The target is Universal stress protein F from Alphaproteobacteria.

Target sequence: MPNRILVPIDLGDPASTTAVLAGAVKQWNTMKDPELILMTVVPEMVAGLDWRYAIRGETGGSEDWDVKKALGATVERLNEVAADHIPDGVTFKTVARHGSVYEEVLEVAKELDVDQIVIGASRPKASDFLLGANAARIVRHATCSVTVIRS

Starting minibinder sequence: MLKKKEKEEKNEKEVTKAVYKFAKKYGYEVSSVKPGKPKDTDDPEVVNVKFIGYRKEEPGLQDHFGFDVYISELEEKLEELLQ

The two are predicted to dock like this:
Amino acid sequence: MPNRILVPIDLGDPASTTAVLAGAVKQWNTMKDPELILMTVVPEMVAGLDWRYAIRGETGGSEDWDVKKALGATVERLNEVAADHIPDGVTFKTVARHGSVYEEVLEVAKELDVDQIVIGASRPKASDFLLGANAARIVRHATCSVTVIRS
Amino acid sequence: MLKKKEKEEKNEKEVTKAVYKFAKKYGYEVSSVKPGKPKDTDDPEVVNVKFIGYRKEEPGLQDHFGFDVYISELEEKLEELLQ
């Protein structure tokens, strides 16, 4: 009967990370037998075709470090961030994925049988009242409750 | 027999040893172990344990454990957590 809370964070945005994690810990404190799952996604190098050349190693293939090393470094960084923000006594997991941000978040929510997703409202370029693209897609497609932390 | 500081060091070594023992028993790799002093008691028989473990097959998913426990109950606690 654990209540699982998935908390996607953007390691490149420390202010958003701080706000989202503070909100998630607050939710944790209101729940019976909760578990936090902090996740981040290493996005695909998007021009698609360029990513495939780099991954196959033909372009200098330094490489392969590209995905495996990025995931390893990301796990280490995520663990550091978690240690800085998650209080003692909180049981939690950290998850690093590679792929499309919103798709990986939804997939992890399904795989780990998540009860709630806590996300930040993105800091949009032009409008402060709209969710960022990944947050909006998560809200639209999630099959569990979604909490949006505004900061 | 043991001075307070030496007992704390002994307990920390015992925590580290127990974490690795039970991680190995239940198929966890260990990313870190951080034994320490609990903040809610001065009882010298209580230790704070923090460790991070993961399955070899899925190193991107890591479990973070943190708890206070009597040193005499440490292995029972690890058994419950990791089985």

All structures and binding outcomes here are computed predictions, and none has been measured.

## Step 1: H64A

Binder His64, on strand 3, hydrogen-bonds to target Asn79 and Thr94, lies against Phe92 and Lys93, and pairs its backbone with Phe92. With alanine there, the design comes out far behind in the prediction, so the start remains the reference, meaning the best design so far. The variant cannot be placed reliably on the target, which suggests that the lost side chain anchors the strand.

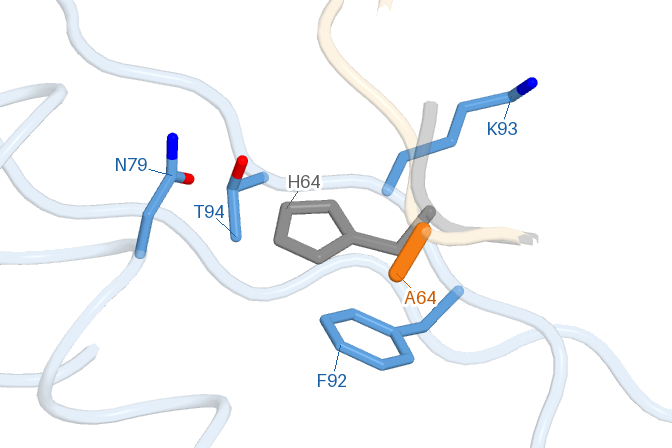
H64A overlaid on the reference pose, with the old side chain in gray, the new one in orange, and target Asn79, Phe92, Lys93 and Thr94 in blue. Only one of the repeated predictions is pictured each time, with dashes for its possible hydrogen bonds; the text follows the consensus of the predictions, so the two can differ.

## Step 2: H64E+G66Q

The same histidine becomes glutamate, while binder Gly66, which only grazes target Gly89, becomes glutamine. The pair falls far behind the reference. Again no trustworthy pose emerges. A negative charge at 64 or extra bulk at 66 could be responsible, and the two cannot be separated here.

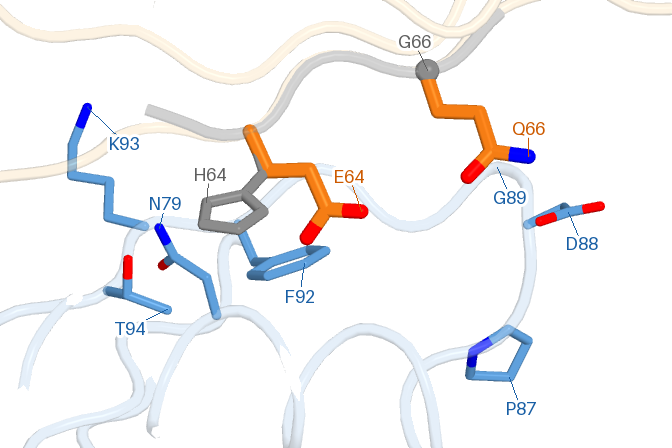
H64E+G66Q overlaid on the reference pose, near target Asn79, Gly89, Phe92 and Thr94.

## Step 3: Q62V

Valine replaces binder Gln62, a strand 3 residue that touches target Val75, hydrogen-bonds to Asn79 and pairs its backbone with Thr94. The prediction puts this variant behind. Only the backbone bond survives at 62, probably because valine is too short to reach the target helix and has no polar tip. Binder Gly60 also loses its backbone bond to target Ala96, and new hydrogen bonds to target Asp88 and Gly89 do not compensate.

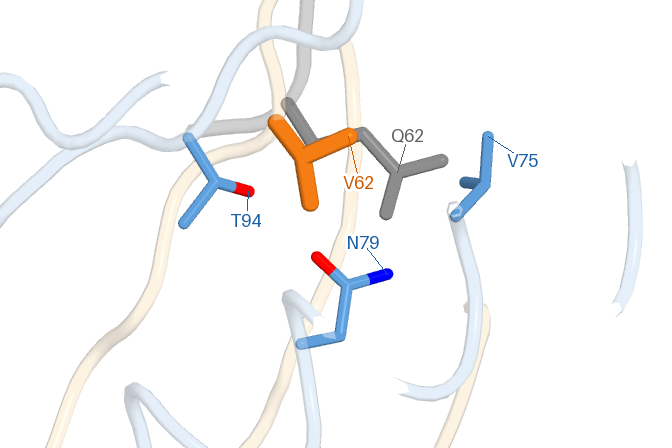
Q62V with target Val75, Asn79 and Thr94.

## Step 4: H64M

Binder His64, the hydrogen-bond partner of target Asn79 and Thr94, changes to methionine. This comes out far behind, and its placement on the target is uncertain. Methionine offers similar bulk without the polar ring, so filling the space is apparently not enough.

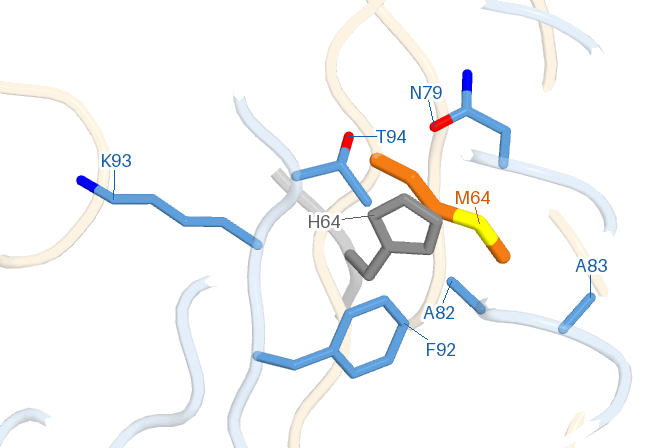
H64M among target Asn79, Ala82, Ala83, Phe92 and Thr94.

## Step 5: H64N

Asparagine takes the place of binder His64, beside target Asn79, Phe92, Lys93 and Thr94. It comes out ahead in the prediction and becomes the reference.

Asn64 keeps the hydrogen bonds to target Asn79 and Thr94 and the backbone pairing, while its packing narrows to Phe92. Binder Pro59 also settles against target Lys68 and Gly72. A neutral amide can both donate and accept hydrogen bonds, as histidine can, and it plausibly does that job here in less space.

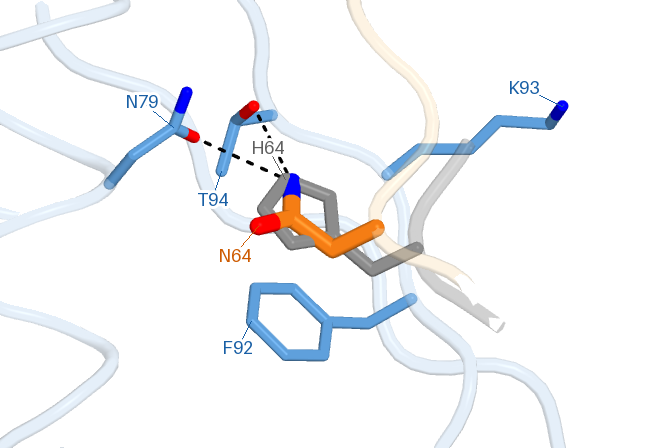
H64N with target Asn79, Phe92, Lys93 and Thr94.

## Step 6: G60F

Binder Gly60, a loop residue whose backbone bonds to that of target Ala96, becomes phenylalanine. The variant moves ahead, and the mutation is carried forward.

The backbone bond stays, and the ring rests on Lys68, Leu71 and Gly72 of the target helix, while binder Pro59 gives up its contacts there. A glycine in a helix leaves a shallow hollow, bordered here by leucine and the hydrocarbon stem of lysine. Covering that patch with a flat ring likely explains the gain.

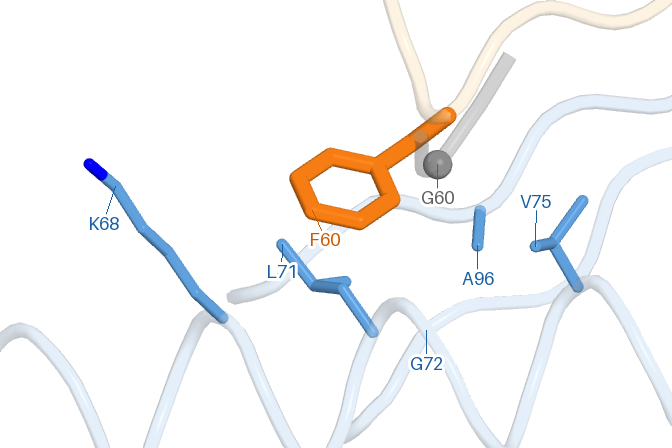
G60F with target Lys68, Leu71, Gly72, Val75 and Ala96.

## Step 7: G66S

Serine is substituted for binder Gly66, which makes only faint contact with target Gly89 and Thr91. In the prediction it comes out ahead, giving a new reference.

Ser66 sits against target Gly89 and hydrogen-bonds to its backbone, while its own backbone bonds to Thr91. Binder Lys50 also gains packing against target Asp88. A small hydroxyl side chain seems well suited to the exposed backbone of this target loop.

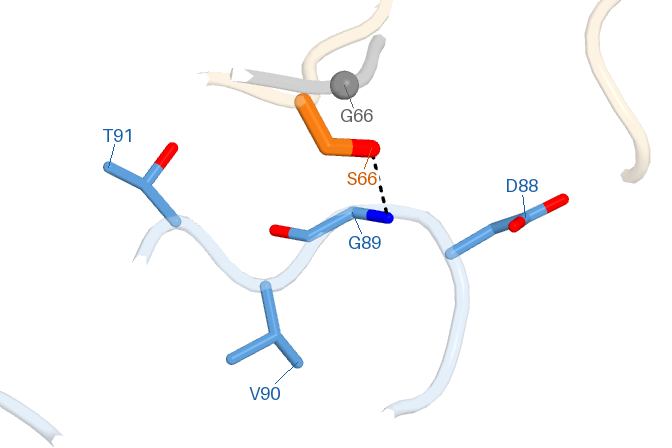
G66S beside target Asp88, Gly89, Val90 and Thr91.

## Step 8: F60M+Q62W

Binder Phe60, which covers target Lys68, Leu71 and Gly72, becomes methionine, and binder Gln62, which contacts target Val75, Asn79 and Thr94, becomes tryptophan. Together they land far behind. Met60 loses the helix contacts and the bond to target Ala96, and merely brushes the target strand. Trp62 keeps Val75 and Thr94 but not the hydrogen bond to Asn79. Either loss could account for the drop.

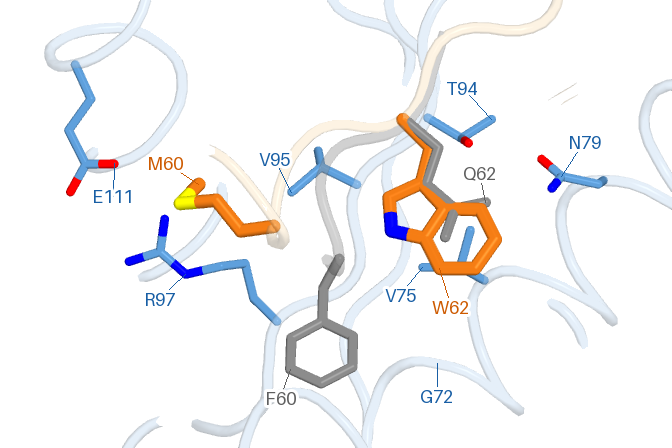
F60M+Q62W with target Gly72, Val75, Asn79, Thr94 and Val95.

## Step 9: Q62F

Binder Gln62, with its reach to target Val75 and Asn79, now changes alone, to phenylalanine. The design trails the reference by a wide margin. The ring still touches target Val75 and the backbone still pairs with Thr94, but the Asn79 hydrogen bond is gone, as is the packing of binder Lys50 against target Asp88. Taken with the valine result, this suggests that hydrophobic contact cannot replace glutamine's amide.

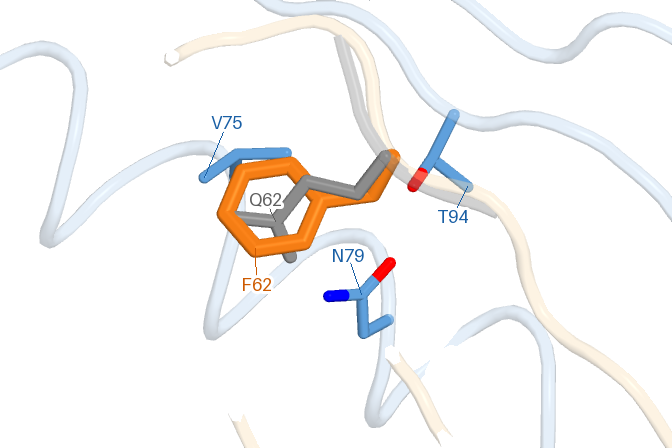
Q62F with target Val75, Asn79 and Thr94.

## Step 10: S66T

Threonine adds a methyl group to binder Ser66, which hydrogen-bonds to target Gly89 and Thr91. This one comes out behind. Thr66 touches target Gly89 and Val90 and keeps the Thr91 bond, but the bond to the Gly89 backbone disappears, and binder Lys50 loses its packing against target Asp88. The branch may turn the hydroxyl away from its partner.

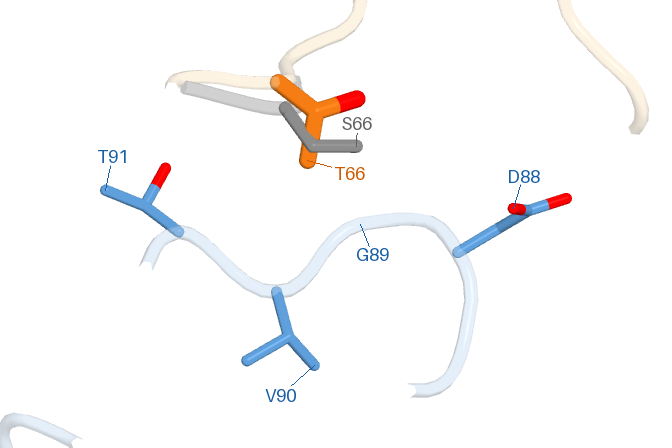
S66T beside target Asp88, Gly89, Val90 and Thr91.

## Step 11: I52M

On strand 2, binder Ile52 leans against target Asn79. Changing it to methionine leaves the design far behind in the prediction. Met52 still touches Asn79, yet binder Asn64 loses its hydrogen bond to target Thr94, and binder Lys50 its packing against target Asp88. The longer side chain may disturb the neighboring polar network.

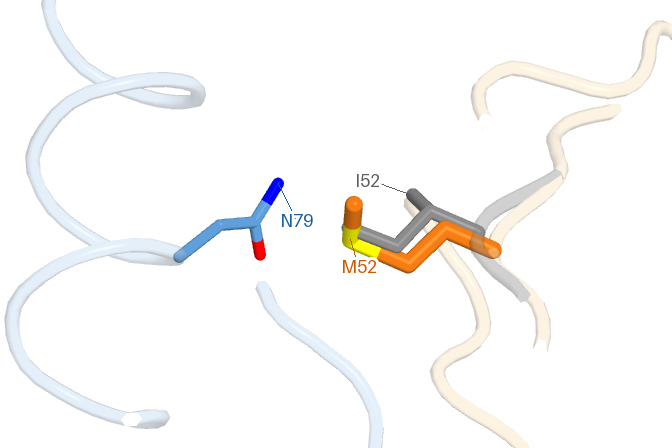
I52M next to target Asn79.

## Step 12: D63P

Proline replaces binder Asp63, which forms a salt bridge from strand 3 to target Lys93. The result is far behind the reference. Pro63 touches Lys93 without pairing with its charge, and further along, binder Phe65 and Ser66 lose hold of target Thr91 and Gly89, respectively. Proline restricts the backbone and lacks an amide hydrogen, so it probably distorts the strand too.

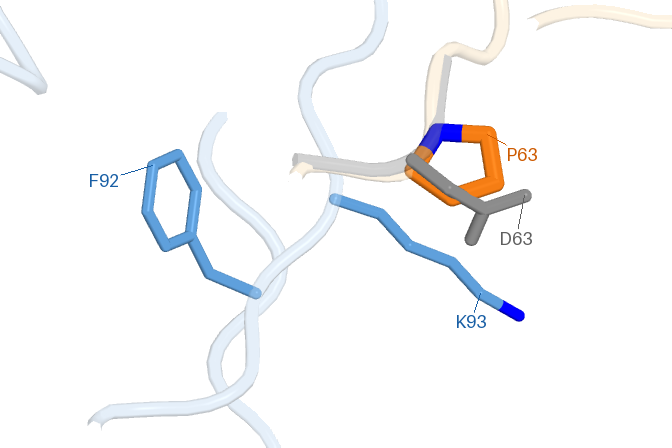
D63P with target Phe92 and Lys93.

## Step 13: I52V

Binder Ile52, in contact with target Asn79, is shortened to valine. The prediction is about level, and the reference keeps isoleucine. Val52 hardly reaches Asn79, so close packing here may matter less than leaving the nearby hydrogen bonds undisturbed.

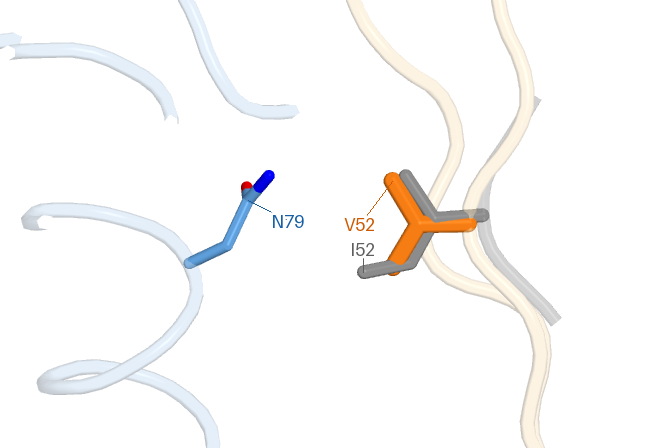
I52V next to target Asn79.

## Step 14: N48L+F65Y

Binder Asn48, on strand 2 with no consistent target contact, becomes leucine, and binder Phe65, which rests on target Thr91, becomes tyrosine. The pair comes out ahead, and both mutations join the reference. Leu48 just skims target Asp88, while Tyr65 rests on Thr91 as before. These contacts do not explain the gain, and neither mutation can be credited alone.

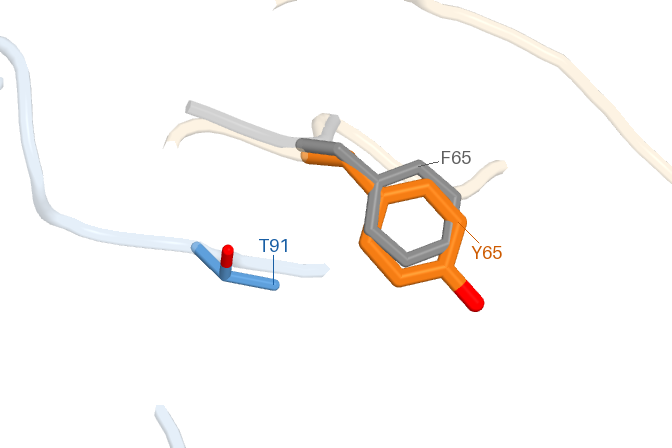
F65Y next to target Thr91.

## Step 15: Y65A

Alanine removes the ring that binder Tyr65 lays against target Thr91. The design falls behind in the prediction. Ala65 scarcely reaches Thr91, which suggests that the ring provides useful packing, though it does not show whether tyrosine's hydroxyl matters.

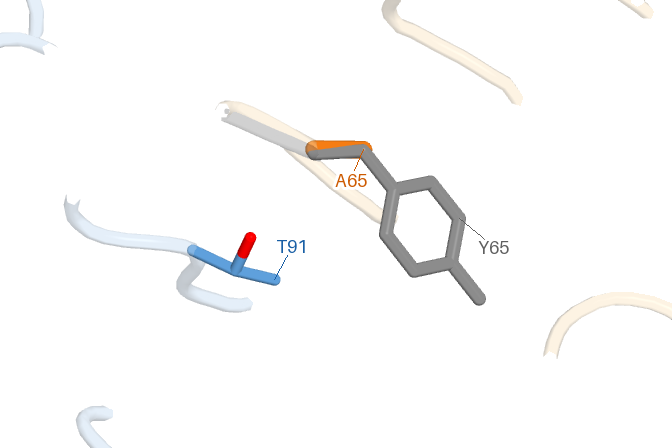
Y65A next to target Thr91.

## Step 16: K50H+F60I

Histidine replaces binder Lys50, the strand 2 residue salt-bridged to target Asp88, and isoleucine replaces binder Phe60 over target Lys68, Leu71 and Gly72. This combination comes out far behind. His50 has only a marginal contact with Asp88. Ile60 keeps the backbone bond to target Ala96 but reaches only Leu71 on the helix. The lost charge pair and the reduced coverage could both contribute, despite added contact between binder Leu61 and target Val95.

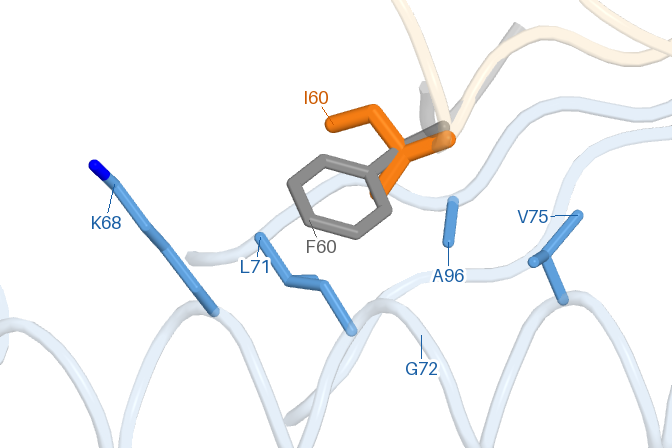
F60I with target Lys68, Leu71, Gly72, Val75 and Ala96.

## Step 17: Q62Y+S66V

Binder Gln62 and Ser66, hydrogen-bonded to target Asn79 and Gly89 respectively, become tyrosine and valine. The prediction places the variant far behind. Both of those bonds vanish, although Tyr62 touches target Val75 and Val66 touches target Gly89 and Val90. Binder Asn64 also loses its bonds to target Asn79 and Thr94, and binder Ile52 parts from Asn79. The disrupted polar network is the likely cause, though each mutation's share is unclear.

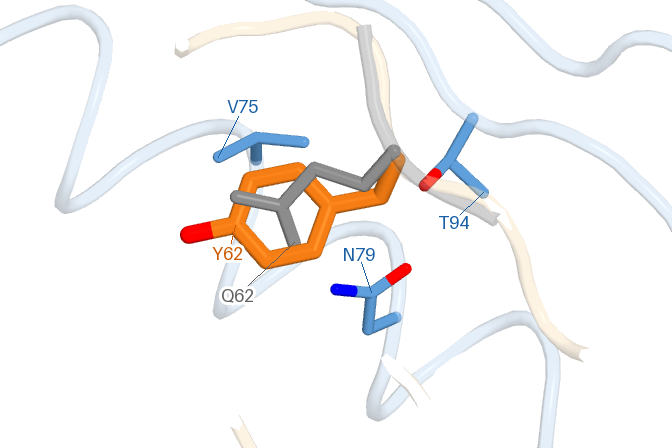
Q62Y with target Val75, Asn79 and Thr94.

## What the predictions favor

The best design is the one from step 14. It carries N48L+G60F+H64N+F65Y+G66S and comes out far ahead of the start, with a confidently predicted interface.

Final sequence: MLKKKEKEEKNEKEVTKAVYKFAKKYGYEVSSVKPGKPKDTDDPEVVLVKFIGYRKEEPFLQDNYSFDVYISELEEKLEELLQ

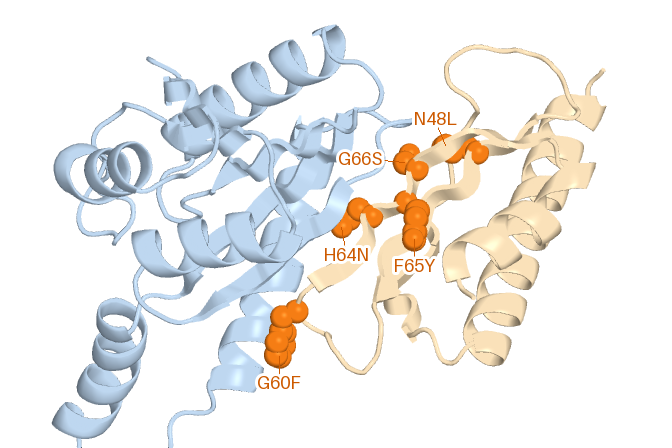
The whole final complex, with the target in pale blue, the binder in pale orange and side chains that differ from the start as orange spheres.

The predictions favor a binder that pairs its backbone with the target strand at Phe92, Thr94 and Ala96 and places neutral polar side chains around target Asn79. Binder Gln62 and Asn64 supply those hydrogen bonds, with a compact isoleucine or valine alongside at 52.

At one end of the pairing, binder position 60 does best with phenylalanine over the target helix. At the other, the preference is for an aromatic ring at 65 against target Thr91 and a small serine at 66 bonded to target Gly89. Binder Lys50 and Asp63 complement the charges of target Asp88 and Lys93, although no step isolates the value of either charge.

The binder changes to avoid are nonpolar residues at 64, valine or aromatics at 62, branching at 66, methionine at 52, alanine at 65, and proline at 63 in the middle of the pairing strand.